# Changing a nanobody against a DprA winged helix protein

The target was the DprA winged helix domain-containing protein from Halogranum.

Target sequence: MRNSRTPLSASAEEALDLLRPEIEATSTGLSRSTAESRLADREFTADDAAAVLTELLQKGYLYEVDGLLRLP

Starting nanobody, numbered sequentially rather than by an antibody scheme: EVQLVESGGGLVQAGGSLRLSCAASGFTVSDYAMTWYRQAPGKEREWVAAIFVYFSPVYADSVKGRFTISRDNSKNTVYLQMNSLKPEDTAVYYCNVQFYSASGPDKEYWGQGTQVTVSS

Modelled complex:
């Protein structure tokens, strides 16, 4: 019984679920600006979109390569 | 003050091995994602591998199965073990850490680089 993940806020968890299929559909990753646009389409404010992406990056649920977001 | 110092580069024949080190100060390597990049002459800097706090490391397709990233927390050091080296691996290798704040990407730190030269 081992939890290998730092807990996410509810909004960050929702954001990850929304972005995961699109990130998985690309071999190179998803730009931060595209990710913010997708979150805005799903009723995140600009500030909330930036905050949840920062949380995901800080906690290691996403990482960046050449400005593109990827799943570990 | 955050500093990263790479070492372990050198000249090696194709098929050989090298282990690069990235000694860190000013932060604890086990608390952050750490990344290796490389840059060959006349080319853009290329991402090579990353090590994470809670997830398995990831590798560029060009190095999968040959390179291994690891860390030794007692030495505050990240390693890149490079096996089955090819002339195409010739580059300056850099380690990197990117910090984040509530407003997005924050400070980014690079080492000075260590030269790896693979002769045929």
């Amino acid at each position: 019984m081992r939890n290998s993940r730092t807990p996410l806020s509810a909004s960050a968890e929702e954001a990850l679920d929304l972005l995961r299929p699109e990130i998985e559909a690309t071999s190179t990753g998803l730009s931060r600006s595209t990710a913010e646009s997708r979150l805005a389409d799903r009723e995140f404010t600009a500030d909330d979109a930036a905050a949840v992406l920062t949380e995901l990056l800080q906690k290691g649920y996403l990482y960046e390569v050449d400005g593109l977001l990827r799943l570990p | 003050e955050v500093q990263l110092v790479e070492s372990g580069g050198g000249l090696v024949q194709a098929g050989g091995s090298l282990r690069l080190s990235c000694a860190a100060s000013g932060f604890t390597v086990s608390d952050y994602a750490m990344t290796w990049y490389r840059q060959a002459p006349g080319k853009e800097r290329e991402w090579v591998a990353a090590i994470f706090v809670y997830f398995s490391p990831v590798y560029a397709d060009s190095v999968k199965g040959r390179f291994t990233i690891s860390r030794d927390n007692s030495k505050n050091t990240v390693y890149l073990q490079m096996n089955s080296l090819k002339p195409e691996d010739t580059a300056v290798y850099y380690c990197n850490v990117q910090f984040y704040s509530a407003s997005g990407p924050d400070k980014e730190y690079w080492g000075q680089g260590t030269q790896v030269t693979v002769s045929s």

All structures and shifts in binding below came from computation, not experiment.

## 1. p.Tyr54Trp and p.Gln98Lys

Following p.Tyr54Trp and p.Gln98Lys, the binder was predicted to bind far more strongly, and this candidate became the incumbent, the design to beat. In the binder's CDR2 loop, the larger Trp54 kept tyrosine's contacts with target Ser4 and Thr6 and also lay against Arg5. In CDR3, Lys98 formed a salt bridge with target Glu64, where glutamine had lacked a steady partner. The pose shifted too, pairing binder Asp106 with target Arg32. Neither change could be credited alone.

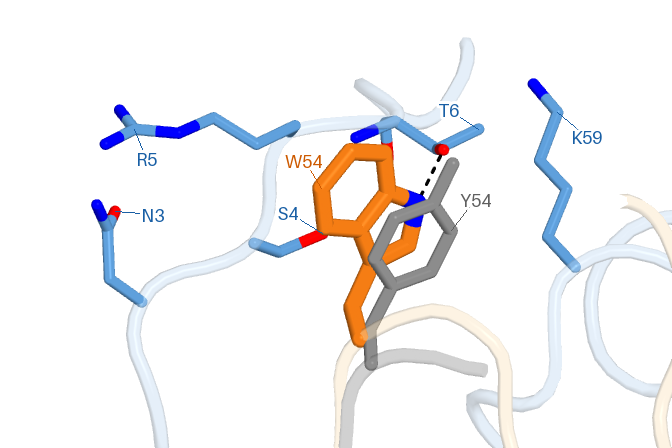
The p.Tyr54Trp change, with the old side chain gray, the new one orange, and target residues including Ser4, Arg5 and Thr6 blue. These views use one predicted model apiece and draw its polar contacts as dashes; only those that persist from model to model count as bonds in the text.

## 2. p.Tyr100Arg

As for p.Tyr100Arg in CDR3, predicted binding ended up worse, and the incumbent stayed. Like tyrosine, arginine rested on target Leu57 and Gln58. It gained a salt bridge to target Glu64 but brought positive charge near target Arg32, which lost its pairing with binder Asp106. Repulsion probably outweighed the gain.

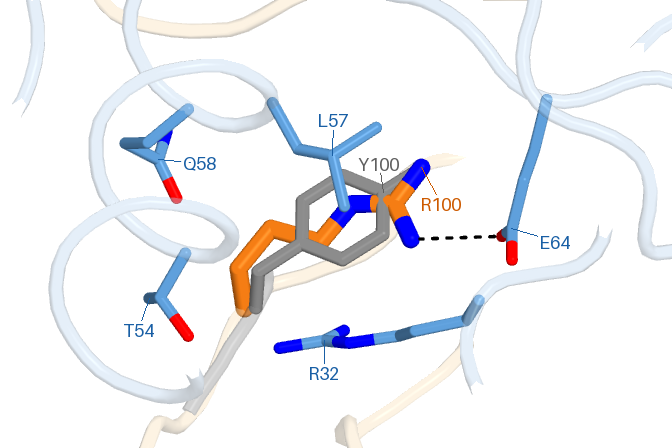
The p.Tyr100Arg change near target Arg32, Leu57, Gln58 and Glu64.

## 3. p.Val58Leu and p.Asp106Asn

Summed up briefly, the prediction for p.Val58Leu with p.Asp106Asn was far worse. In the incumbent, CDR2's Val58 lay against target Tyr63 and Pro72, and Asp106 paired with target Arg32. The candidate could not be placed reliably, so crowding by leucine and loss of the charge remained only possible causes.

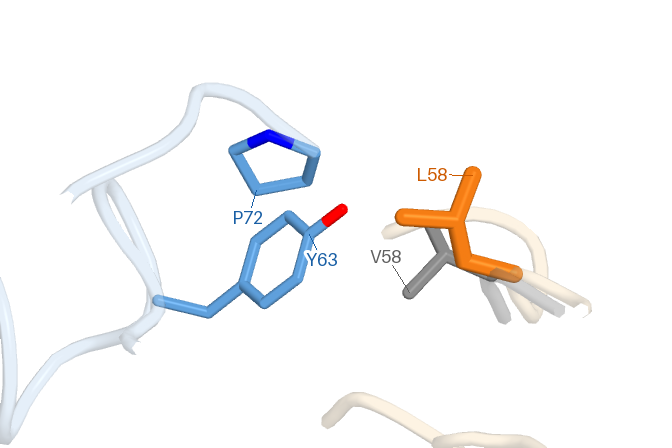
The p.Val58Leu change beside target Tyr63 and Pro72.

## 4. p.Phe52Gly and p.Tyr100Pro

When changed by p.Phe52Gly and p.Tyr100Pro, the binder was expected to bind far less strongly. CDR2's Phe52 had covered target Tyr63 and Pro72, while the backbone of binder Tyr100 had hydrogen-bonded to target Gln58. No dependable pose emerged. Glycine offers no side chain, and proline constrains the backbone and lacks an amide hydrogen, so either could have hurt.

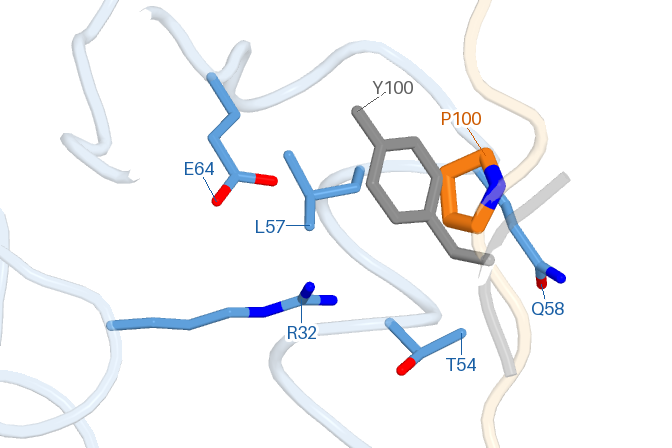
The p.Tyr100Pro change near target Leu57 and Gln58.

## 5. p.Ala33Ile

Following p.Ala33Ile in CDR1, modelled binding was stronger, giving a new incumbent. Alanine had made no lasting contact, whereas isoleucine reached target Gly60 and Tyr63, probably filling unused space. Binder Tyr100 also regained a hydrogen bond to target Glu64 that the first candidate had lost.

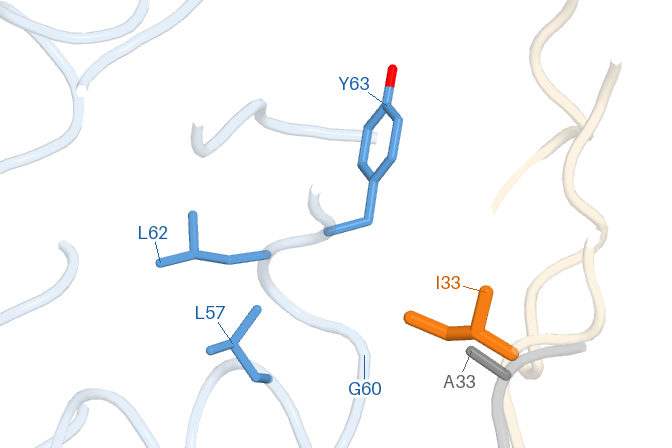
The p.Ala33Ile change beside target Gly60 and Tyr63.

## 6. p.Phe52Val and p.Ser56Gly

As for p.Phe52Val and p.Ser56Gly in CDR2, the binder ended up with better predicted binding, and both were carried forward. Though smaller, Val52 kept the contacts with target Tyr63 and Pro72 and added Gly60, while binder Val53 settled against target Lys59 and Gly60. Binder position 56 had no steady partner before or after. Less bulk or more flexibility may have let the loop sit closer.

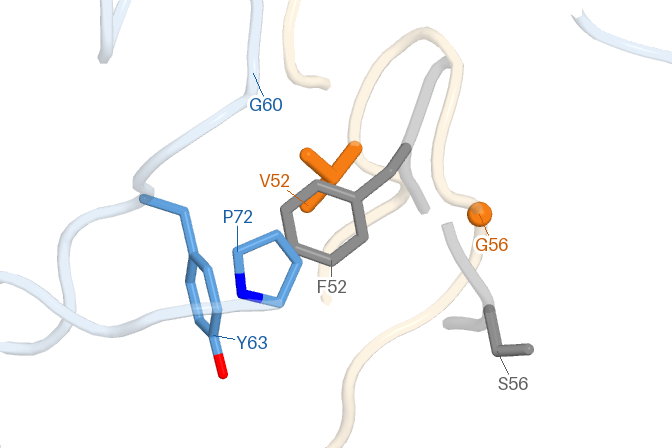
The p.Phe52Val and p.Ser56Gly changes with target Gly60, Tyr63 and Pro72.

## 7. p.Ile33Leu

In a word, the prediction for p.Ile33Leu was worse, so isoleucine stayed. Both isomers touched target Tyr63, but CDR2 lost contacts with target Lys59 and Gly60 while gaining others at Ser4 and Thr6. The different branching may have nudged the neighboring loop into a poorer position.

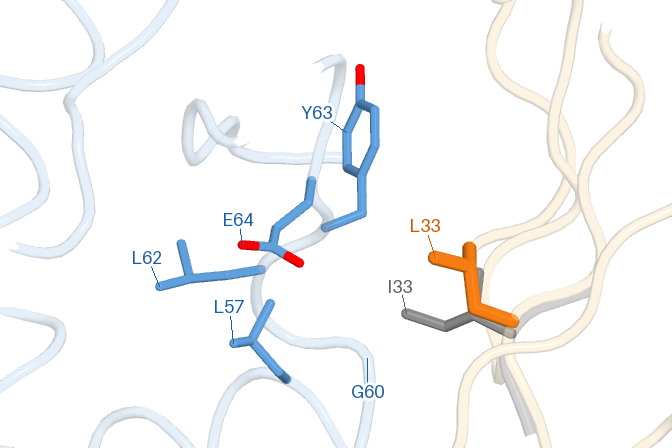
The p.Ile33Leu change near target Gly60 and Tyr63.

## 8. p.Asp31Thr, p.Ile33Gln and p.Trp54Gln

When changed by p.Asp31Thr, p.Ile33Gln and p.Trp54Gln, the binder was predicted to bind more strongly and became the incumbent. Binder Gln33 traded packing on target Tyr63 for a hydrogen bond to the backbone of Glu64. Binder Gln54 kept tryptophan's contact with target Arg5 and its bond to the Lys59 backbone, adding bonds to the backbone and side chain of Thr6. CDR1's position 31 went from grazing target Gln58 to having no steady contact.

The binder's framework joined in, with Tyr37 and Trp47 hydrogen-bonding to target Asp66. Glutamine's amide both donates and accepts hydrogen bonds, which plausibly suited the exposed target backbone, but no change was tested alone.

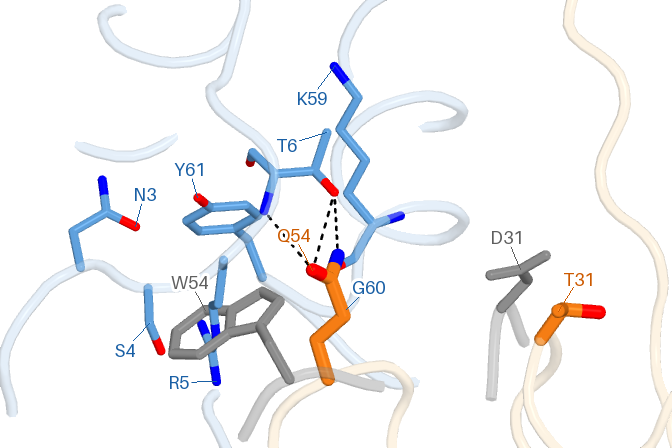
The p.Trp54Gln and p.Asp31Thr changes with target Arg5, Thr6 and Lys59.

## 9. p.Gln54Asn and p.Phe55Trp

Following p.Gln54Asn and p.Phe55Trp in CDR2, computed binding was about as strong as before, and the incumbent stayed. The shorter amide still bonded to target Thr6 and the Lys59 backbone, though it lost Arg5 and the Thr6 backbone. Tryptophan rested on target Pro72 as phenylalanine had, finding no new partner.

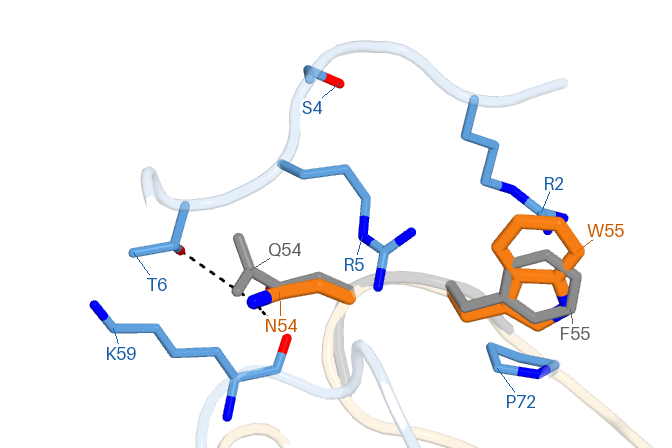
The p.Gln54Asn and p.Phe55Trp changes near target Thr6, Lys59 and Pro72.

## 10. p.Val53Tyr, p.Gln54Trp and p.Tyr100Asp

As for p.Val53Tyr, p.Gln54Trp and p.Tyr100Asp, predicted binding ended up far worse, with no trustworthy pose. Two large rings replaced residues that had met target Lys59, although an earlier incumbent had accommodated Trp54. Aspartate may also have been repelled by target Glu64, tyrosine's former hydrogen-bond partner.

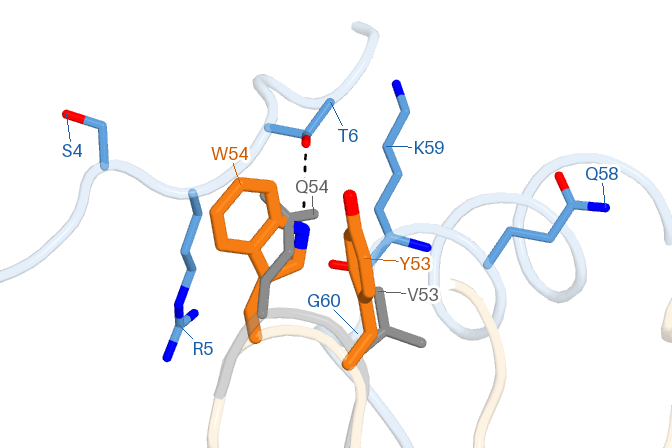
The p.Gln54Trp and p.Val53Tyr changes near target Arg5, Thr6 and Lys59.

## 11. p.Phe55Gly and p.Tyr100Gly

Put briefly, the prediction for p.Phe55Gly with p.Tyr100Gly was far worse. Binder Gly55 only brushed target Pro72, and binder Gly100 lost tyrosine's packing on target Leu57 and its bonds to Gln58 and Glu64. Binder Trp47 also let go of target Asp66. Removing both rings probably left gaps and loosened the loops.

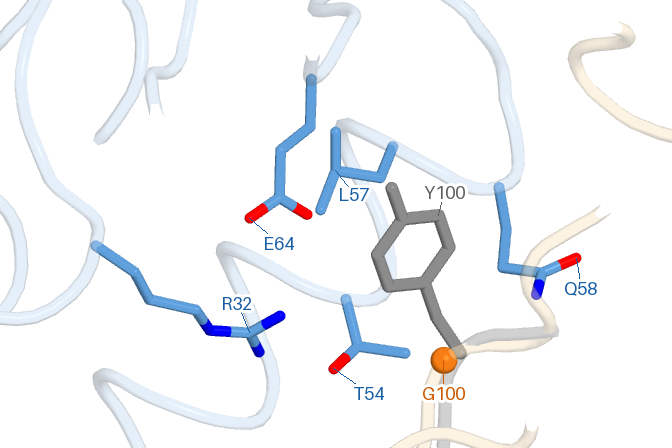
The p.Tyr100Gly change near target Leu57, Gln58 and Glu64.

## 12. p.Gln54Tyr and p.Lys98Gln

When changed by p.Gln54Tyr and p.Lys98Gln, the binder was expected to bind about as strongly, and the incumbent remained. Restoring these starting residues left binder Tyr54 against target Lys59 without glutamine's hydrogen bonds, and removed the salt bridge to target Glu64. New backbone hydrogen bonds from binder Ser101 and Ala102 to target Thr54 and Ala51 may have compensated.

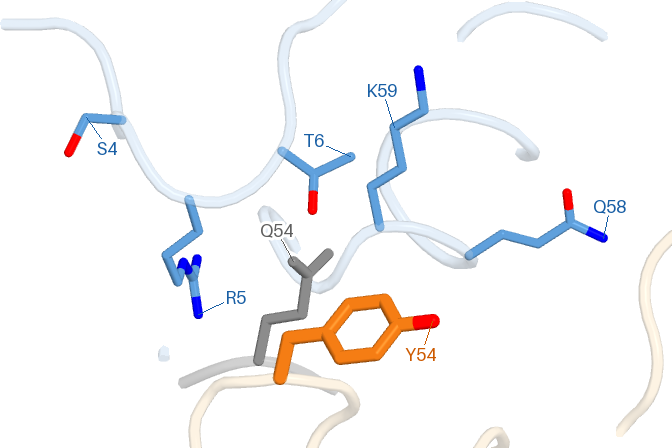
The p.Gln54Tyr change beside target Arg5, Thr6 and Lys59.

## 13. p.Thr35Met, p.Gln54Glu and p.Phe55Met

Following p.Thr35Met, p.Gln54Glu and p.Phe55Met, modelled binding was weaker. CDR1's position 35 remained marginal, and binder Met55 kept target Pro72 while adding Arg5. Binder Glu54 held target Thr6 but lost the Lys59 backbone bond, perhaps because a carboxylate cannot donate one. Binder Trp47 also lost target Asp66, so the cause was unresolved.

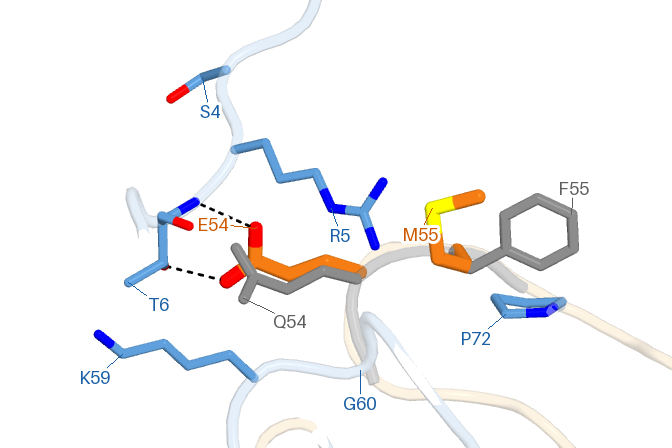
The p.Gln54Glu and p.Phe55Met changes near target Arg5, Thr6, Lys59 and Pro72.

## 14. p.Gln33Pro, p.Tyr100Leu and p.Ser101Asp

As for p.Gln33Pro, p.Tyr100Leu and p.Ser101Asp, computed binding ended up far worse. Binder Leu100 still touched target Leu57, but neither it nor binder Pro33 kept a hydrogen bond to target Glu64. Binder position 101 only skimmed target Thr54 either way. Losing these bonds, along with the framework's hold on target Asp66, probably mattered.

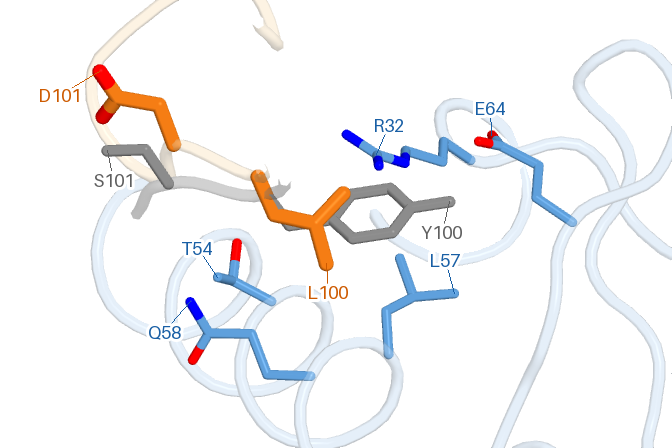
The p.Tyr100Leu and p.Ser101Asp changes near target Thr54, Leu57 and Glu64.

## 15. p.Gln54Arg and p.Tyr100Asn

In short, the prediction for p.Gln54Arg with p.Tyr100Asn was far worse. The pose moved, leaving binder Arg54 without a steady partner and binder Asn100 just grazing target Arg20. Arginine may have been unwelcome near the positive target Arg5 and Lys59, and asparagine was probably too small to span target Leu57 and Glu64 as tyrosine had.

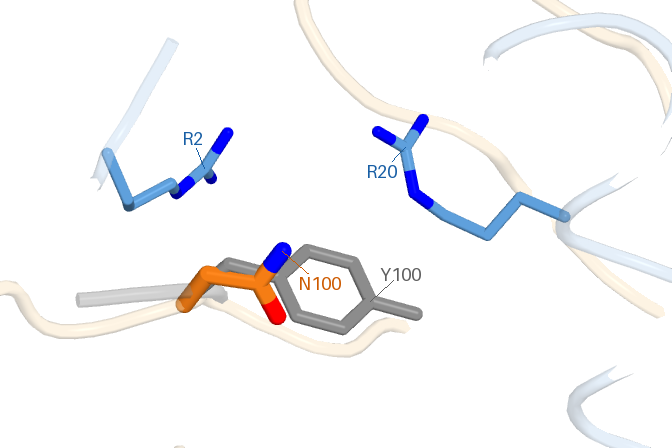
The p.Tyr100Asn change, with the old binder laid onto the new pose, near target Arg2 and Arg20.

## 16. p.Val53His, p.Tyr100Leu and p.Asp106Glu

When changed by p.Val53His, p.Tyr100Leu and p.Asp106Glu, the binder was predicted to bind far less strongly. Binder His53 still touched target Lys59, and binder Leu100 kept target Leu57 and Gln58 but lost Glu64. The longer binder Glu106 preserved the salt bridge to target Arg32 yet approached target Glu64, possibly repelling it. Framework contacts with target Asp66 disappeared again.

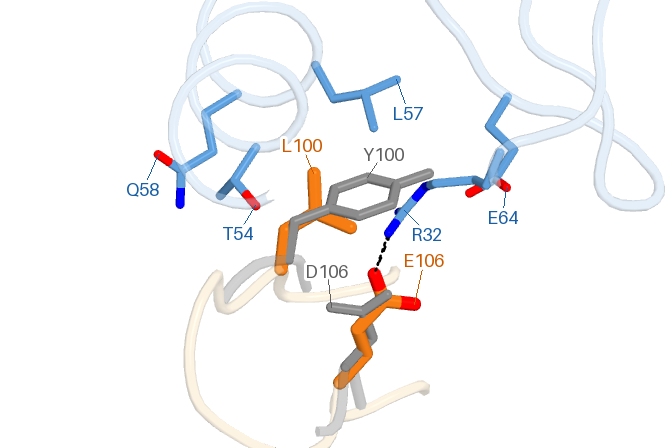
The p.Tyr100Leu and p.Asp106Glu changes near target Arg32, Leu57 and Glu64.

## What the predictions favored

Candidate 8 was the best overall, with far better predicted binding than the start and a confidently modelled interface. It carried p.Asp31Thr, p.Ala33Gln, p.Phe52Val, p.Tyr54Gln, p.Ser56Gly and p.Gln98Lys.

Final sequence: EVQLVESGGGLVQAGGSLRLSCAASGFTVSTYQMTWYRQAPGKEREWVAAIVVQFGPVYADSVKGRFTISRDNSKNTVYLQMNSLKPEDTAVYYCNVKFYSASGPDKEYWGQGTQVTVSS

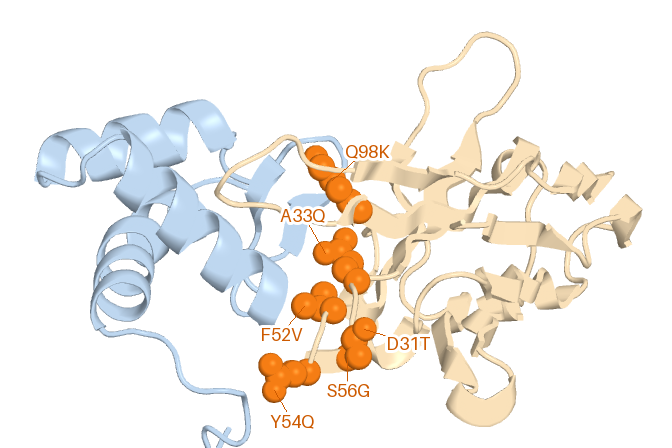
The final complex, with the target pale blue, the binder pale orange, and side chains differing from the start as orange spheres.

In CDR3, the predictions favored Tyr100, which combined packing on target Leu57 with hydrogen bonds to Gln58 and Glu64. Every candidate replacing it fared worse, although only arginine was tried alone. Binder Asp106 and Lys98 complemented target Arg32 and Glu64, though the lysine appeared dispensable.

In CDR2, they favored hydrophobic side chains at 52, 55 and 58 over target Tyr63 and Pro72, with compact valine sufficient at 52. Binder position 54 accepted neutral amides or aromatics. CDR1's position 33 suited isoleucine reaching target Tyr63 or, alongside other changes, glutamine reaching the target backbone. Framework Tyr37 and Trp47 held target Asp66, an attachment often disrupted in poorer candidates.

The predictions argued against leucine at binder position 33 and, mostly from combined changes, against glycine or proline at contact positions, charged residues at 54, and like charges beside target Arg32 or Glu64.